# A nanobody against a Sphingomonas DUF192 protein

The starting design is a 120-residue nanobody that lays its CDR3 loop along a loop of the target, a DUF192 domain-containing protein from an unclassified Sphingomonas.

Target sequence: MRNVVTSFTSDSAEKVAGSSRIVSVRITGAGGDHVFQAELACTEAEQLRGLMFRTDLVPESAMLFAPYPPDGSEPRETSFWMKDTPSSLDILFVRADGTIAQIAENTVPFSKASIPSGEPVSAVLELCAGRVSELGISETDLVSWSAIGEYNRHA

Starting design: QVQLQESGGGLVQAGGSLRLSCAASGSISSNNNRGWYRQAPGKQRELLASIDDDGETEYADSVKDRFTISRDNAKNTVYLQINSLKPEDTAVYYCNSADPGDGNWGDIYWGQGTQVTVSS

The two are predicted to dock like this:
């Protein structure tokens, strides 16, 4: 089950209202193993919102967009942008087999320029900008995840 | 569905100019974002220019002095004026339309590409 994320979602872990789902995302490669406790955006509404208007991110923050498409249909090429997104991000576009199709590092806050995945993908992982470089993450790495608890509440 | 059709490519002498066009048809949203890319053999597709629904543009440093993107929303068409062409500009040029709706991600559509060949 997803745990509470951020400083304001827990007052002794009692303030979870609604479903703020956290998944443990692992990135494995030559730079080592790295685990992120990512907010899960699994529905269309959650994925459209993403990290728009968020000013509360900390360096360990992450958001996993899965599955893409959110209706469970076949993977398609997607495009992200930074409209209304104040924090610079590193964006990883993940294929159905967990390999990385592309990494867009240090995205420009508020930019409406498209950031295409370049090929069909089934998930997207957003990290704070600079994390990919700091941790030595590359396109040869593998991304995997499992929800704690309600993993299969998709759609 | 959105369908994109590029035109305006061809063979041109070094120093010359071409105007590429990308007409969109189908269910295109009013806040779509349009871009031009190119791909030379053996290379990854490279972003050249983008233009958003408000008309704000961004350019790759390699082309910002020679290329100009513009859009005509009445015709659902974007243009790329490519001036002072060099042999290294030889590539297939692609346009795209990114249609995130009201959110920050969504489907992206590509045209089939138009060849630009610059001879010395």
């Amino acid at each position: 089950m997803r745990n509470v994320v951020t400083s304001f979602t827990s007052d002794s872990a009692e303030k979870v209202a609604g479903s703020s789902r956290i998944v443990s995302v692992r990135i494995t490669g030559a730079g080592g193993d790295h685990v992120f406790q990512a907010e899960l955006a699994c529905t269309e509404a959650e994925q459209l919102r993403g990290l728009m208007f968020r000013t509360d991110l900390v360096p360990e923050s992450a958001m996993l967009f899965a599955p893409y498409p959110p209706d469970g249909s076949e993977p398609r090429e997607t495009s992200f942008w930074m409209k209304d997104t104040p924090s610079s991000l590193d964006i990883l576009f993940v294929r159905a087999d967990g390999t990385i199709a592309q990494i867009a590092e240090n995205t420009v806050p508020f930019s409406k320029a498209s950031i295409p995945s370049g090929e069909p993908v089934s998930a997207v992982l957003e990290l704070c900008a600079g994390r990919v470089s700091e941790l030595g993450i590359s396109e040869t790495d593998l991304v995997s995840w499992s929800a704690i608890g309600e993993y299969n509440r998709h759609a | 569905q959105v369908q994109l059709q590029e035109s305006g490519g061809g063979l041109v002498q070094a120093g010359g100019s071409l105007r590429l066009s990308c007409a969109a048809s189908g269910s295109i949203s009013s806040n779509n974002n349009r871009g031009w890319y190119r791909q030379a053999p053996g290379k990854q597709r490279e972003l050249l220019a983008s233009i958003d629904d408000d008309g704000e543009t961004e350019y790759a440093d390699s082309v910002k002095d020679r290329f100009t993107i513009s859009r005509d929303n009445a015709k659902n068409t974007v243009y790329l004026q490519i001036n002072s062409l060099k042999p290294e500009d030889t590539a297939v040029y692609y346009c795209n339309s990114a249609d995130p709706g009201d959110g920050n991600w969504g489907d992206i559509y590509w045209g089939q590409g138009t060849q630009v060949t610059v001879s010395s």

The binder's Gly103, Asn104 and Gly106 make backbone hydrogen bonds along the target's Thr78 to Trp81, while CDR1 and CDR2 gather around the target's Lys112. Numbering is sequential along each chain, not by an antibody scheme. All structures and outcomes here are computed, not measured. Each trial edits the baseline, the best design so far.

## CDR3 along the target's aromatic loop

Q: What is the verdict on Pro100Phe in CDR3: tighter, looser or the same binding?

A: Tighter, by prediction. Proline touches only the target's Trp81, whereas phenylalanine also reaches Ser79, Phe80 and Ser114. The broad ring probably covers this partly aromatic surface better, outweighing some lost CDR2 contacts. Phe100 joins the baseline.

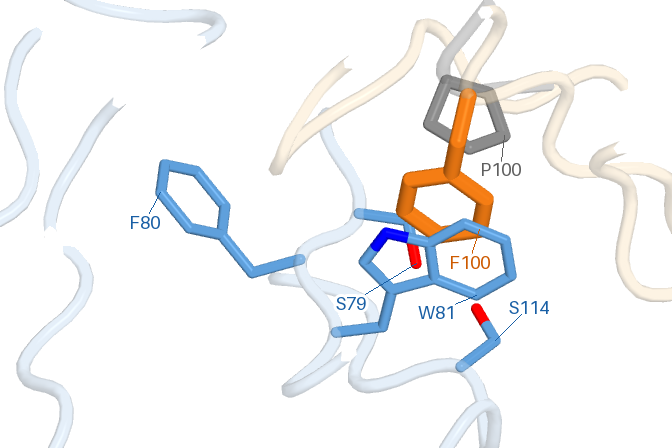
Pro100Phe, with the old side chain gray, the new one orange, and target Ser79, Phe80, Trp81 and Ser114 blue. In every panel, a dashed line is a polar contact in that particular model; the text follows the consensus of the predictions, so the two can differ.

Q: In what direction, if any, would Phe100Ile with Gly103Glu move binding?

A: Sharply downward, in the prediction. The baseline has Phe100 against the target's Ser79 to Trp81 and the Gly103 backbone bonded to Trp81. The edited binder cannot be placed reliably, so contacts cannot explain the drop.

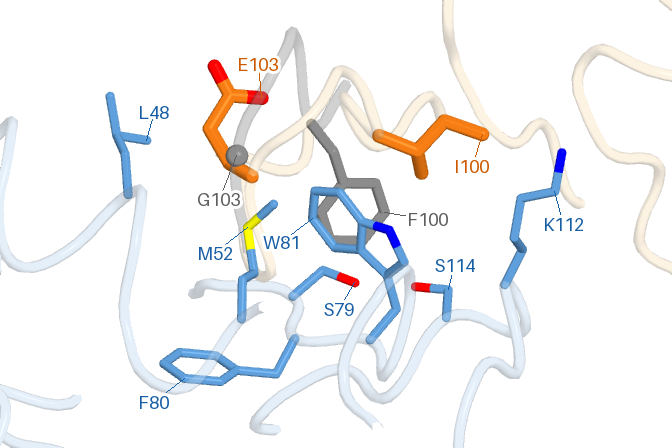
Phe100Ile and Gly103Glu near target Leu48, Phe80 and Trp81.

Q: Would Phe100Trp compromise the binder's hold?

A: Yes, the predicted hold weakens. Tryptophan keeps the target's Phe80, Trp81 and Ser114, but swaps packing against Ser79 for a hydrogen bond to its backbone. The larger ring may fit less comfortably, and Phe100 stays.

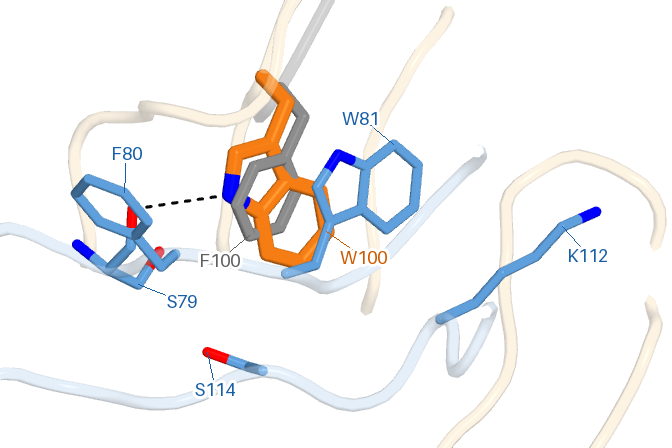
Phe100Trp beside target Ser79, Phe80, Trp81 and Ser114.

Q: If the baseline acquires Trp105Leu in CDR3, which way does binding move?

A: Upward, by a large predicted margin. Tryptophan spreads over the target's Gln47, Leu48, Tyr68, Pro70 and Phe80, while leucine settles among Phe65, Tyr68 and Phe80. The binder's neighbouring Asn104 gains hydrogen bonds to the target's Trp81 and Lys83. A compact hydrophobic side chain seems to seat the loop better in this aromatic pocket. Leu105 is carried forward.

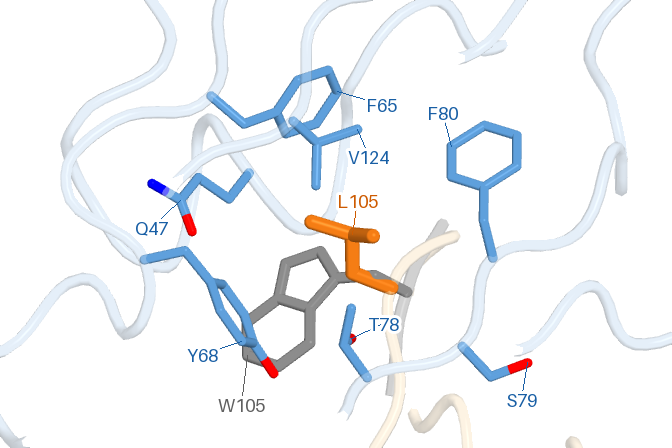
Trp105Leu among target Gln47, Phe65, Tyr68 and Phe80.

## CDR1 near the target's Ser114

Q: Is binding tighter, looser or the same with Asn33Val in CDR1?

A: Looser, as modelled. Asparagine rests against the target's Ser114 and hydrogen-bonds to the Lys112 backbone. Valine touches Trp81 and Ser114, but its side chain cannot form that bond, which probably matters more than the added packing.

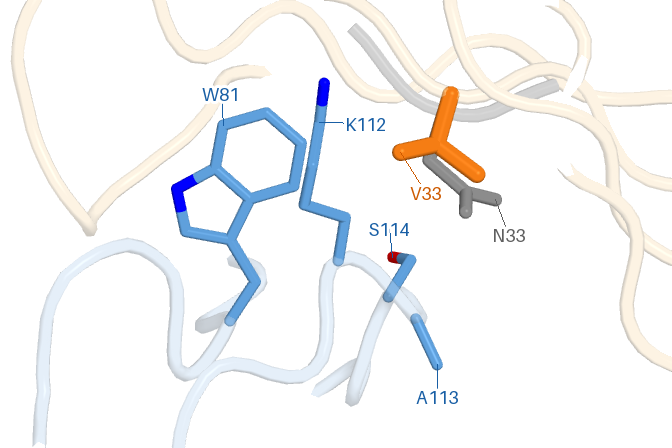
Asn33Val near target Trp81, Lys112 and Ser114.

Q: Which way, if any, would Asn33Val with the CDR2 edit Glu56Asp shift binding?

A: Downward, by prediction. Valine again gives up the bond to the target's Lys112, and neither acid at binder position 56 holds a lasting contact. Shortening that acid offers no evident rescue.

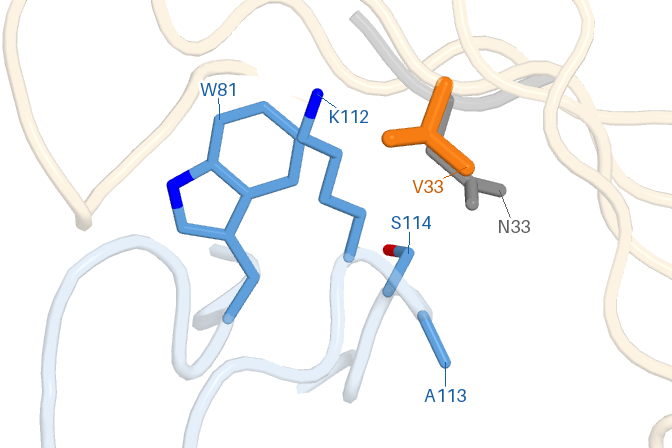
Asn33Val, from the paired edit, with target Trp81, Lys112 and Ser114.

## The pocket by the target's Tyr68

Q: Is Leu105Tyr likely to compromise the hold on the target?

A: Yes, the modelled hold loosens. Tyrosine keeps the target's Tyr68 and Phe80 but trades Phe65 for Gln47 and Leu48, much as tryptophan sits. The binder's Asn104 loses the bonds it gains beside leucine, suggesting that a bulky ring here unsettles its neighbour.

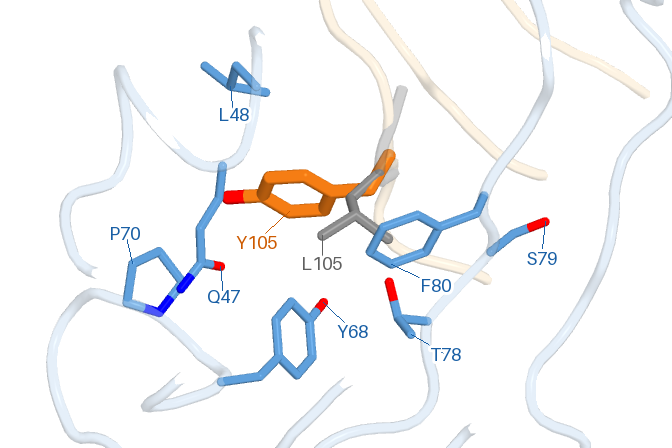
Leu105Tyr among target Gln47, Leu48, Tyr68 and Phe80.

## Around the target's Lys112 and Phe80

Q: Supposing the baseline takes on Asp54Gln in CDR2, where does binding go?

A: Down, in the prediction. Aspartate forms a salt bridge with the target's Lys112, while neutral glutamine finds no stable partner. Other contacts are unchanged, so the lost charge pair is the likely cause.

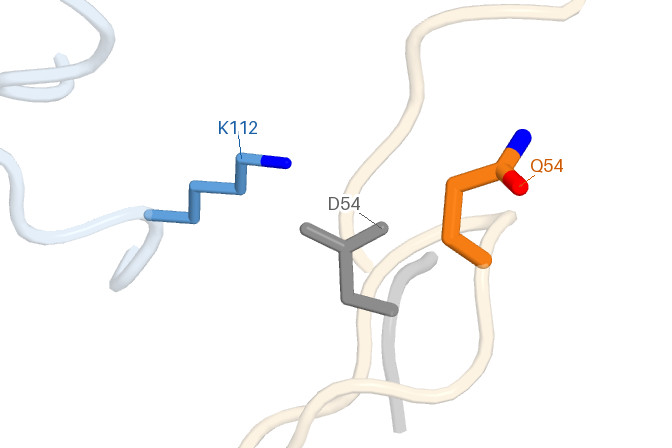
Asp54Gln beside target Lys112.

Q: What is the verdict on Asn32Gly in CDR1 with Asp52Leu in CDR2?

A: Looser predicted binding. Glycine drops a glancing contact with the target's Trp81. Leucine still lies against the target's Lys112, but the binder's Asp53 and Asp54 lose their salt bridges to it. Disturbing this acidic cluster may be the cost, though neither edit is tested alone.

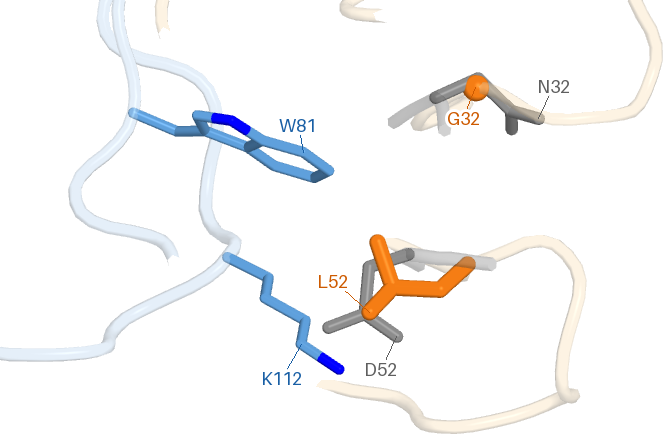
Asp52Leu and Asn32Gly with target Trp81 and Lys112.

Q: In what direction, if any, would Asp54Arg with Leu105Ser move binding?

A: Far downward, as computed. Arginine loses the salt bridge and brings a like charge near the target's Lys112. Small, polar serine keeps the target's Phe80 but loses Phe65 and Tyr68. Both edits plausibly contribute.

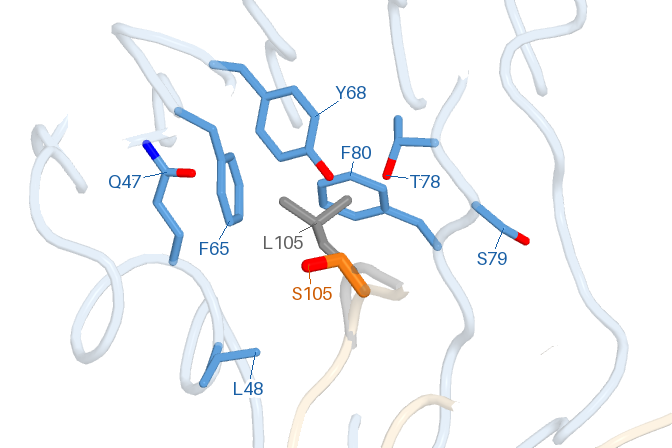
Leu105Ser among target Phe65, Tyr68 and Phe80.

Q: Would Asn33Ile compromise the binder's grip?

A: Yes, the predicted loss is large. Like valine, isoleucine touches the target's Trp81 and Ser114 but forfeits the Lys112 backbone bond. The binder's Asp53 also loses its salt bridge to that lysine, so the extra bulk may displace nearby residues.

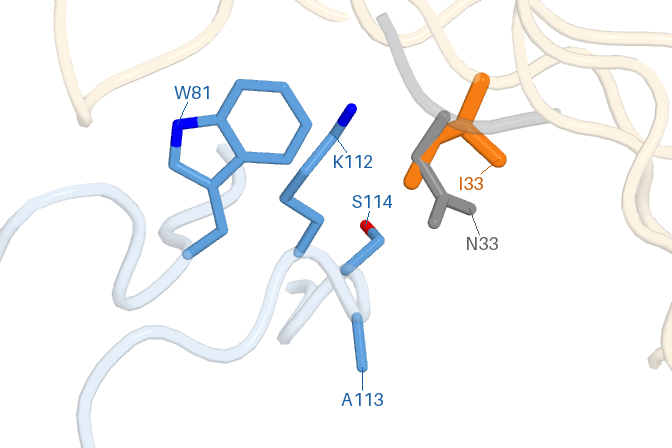
Asn33Ile near target Trp81, Lys112 and Ser114.

## The backbone and side chains of CDR3

Q: If the baseline acquires Phe100Ile and Gly106Arg, which way does binding move?

A: Steeply downward, by prediction. In the baseline, Phe100 covers the target's Ser79 to Trp81, and the Gly106 backbone bonds to Thr78 and Ser79. No dependable bound arrangement emerges after the edits, leaving the cause unresolved.

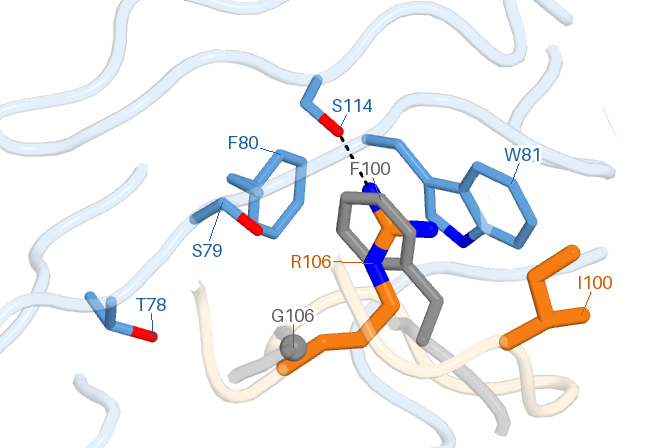
Gly106Arg and Phe100Ile along target Thr78, Ser79, Phe80 and Trp81.

Q: Do Gly103Val and Asn104Leu leave binding tighter, looser or the same?

A: Much looser, as modelled. Valine keeps the backbone bond to the target's Trp81 and adds contact with Leu48. Leucine leans on the target's Phe65 and Phe80 but loses asparagine's hydrogen bonds to Leu48, Trp81, Lys83 and Thr85. Losing that network is a plausible cause, though valine may share responsibility.

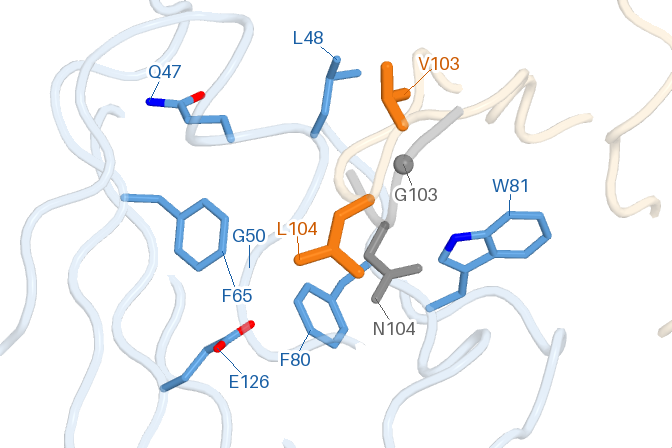
Asn104Leu and Gly103Val near target Leu48, Phe65, Phe80 and Trp81.

Q: Where, if anywhere, would Gly106Asp alone take binding?

A: Far downward, in the prediction. Glycine's backbone bonds to the target's Thr78 and Ser79, whereas the aspartate variant has no trustworthy placement to inspect. Such a close approach may leave no room for a side chain.

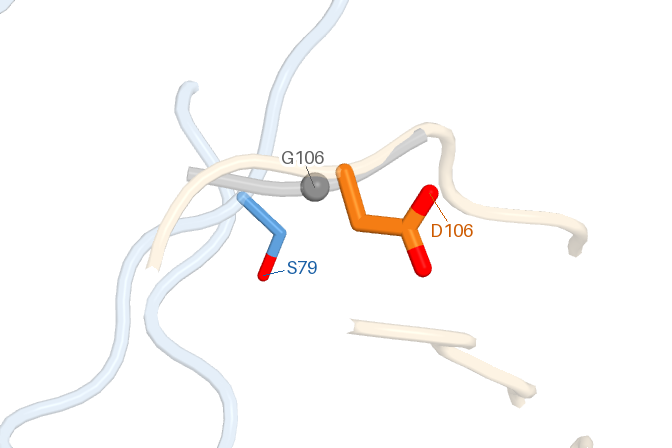
Gly106Asp beside target Ser79.

Q: Is Phe100Val likely to compromise the hold?

A: Yes, the computed hold is much weaker. Valine retains the target's Trp81 but loses Ser79 and Phe80. Like proline, it seems too small to span the surface that phenylalanine covers.

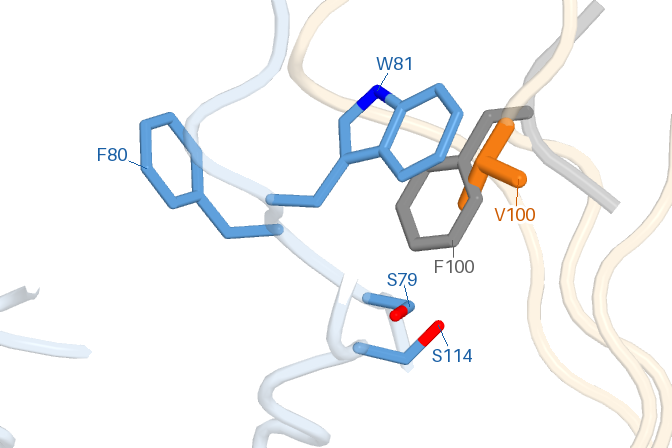
Phe100Val against target Ser79, Phe80, Trp81 and Ser114.

Q: Supposing the baseline acquires Asn31Ile in CDR1 and Asn104Arg in CDR3, where does binding go?

A: Upward, by prediction. Isoleucine gives up contact with the target's Trp81. Arginine preserves asparagine's backbone bonds to the target's Leu48 and Trp81, still bonds to Thr85, and adds a salt bridge to Glu126. Its length and charged tip probably suit this site, although neither edit is isolated. Both are kept.

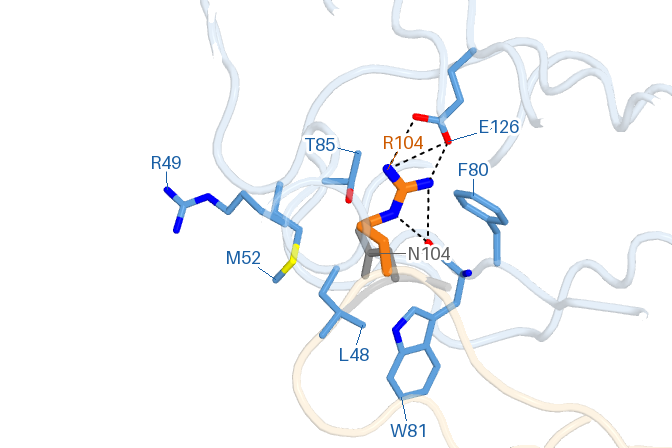
Asn104Arg among target Leu48, Met52, Trp81, Thr85 and Glu126.

## The whole interface

The best design overall carries Asn31Ile, Pro100Phe, Asn104Arg and Trp105Leu. It is predicted to bind far better than the start, with a confidently modelled interface.

Final design: QVQLQESGGGLVQAGGSLRLSCAASGSISSINNRGWYRQAPGKQRELLASIDDDGETEYADSVKDRFTISRDNAKNTVYLQINSLKPEDTAVYYCNSADFGDGRLGDIYWGQGTQVTVSS

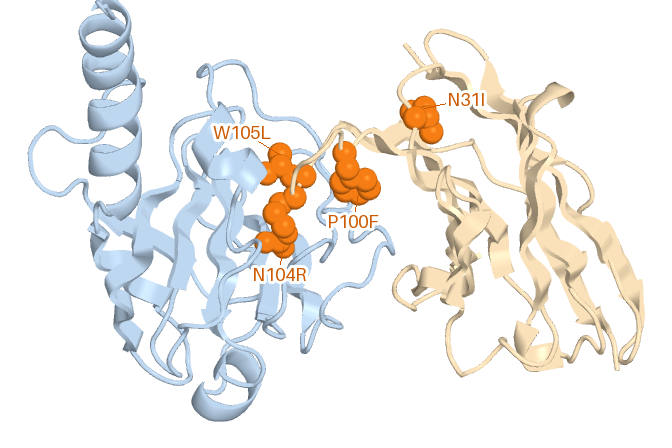
The final complex, with the target pale blue, the binder pale orange and the side chains that differ from the start as orange spheres.

The predictions favor a binder whose CDR3 lies closely along the target's Thr78 to Trp81. Binder position 100 does best with phenylalanine, ahead of both smaller side chains and tryptophan. Position 105 prefers leucine, which fits among the target's Phe65, Tyr68 and Phe80, over large aromatic rings. Position 104 appears to want a hydrogen-bonding side chain, with arginine also reaching the target's Glu126, though that evidence comes from paired edits.

Around the target's Lys112, the predictions favor keeping the binder's Asn33 and an acidic CDR2, including Asp54. They argue against branched hydrophobic residues at position 33, against removing the charge at 54, and against replacing Gly106. Gly103 is also safest left alone, although it is only ever changed alongside another edit.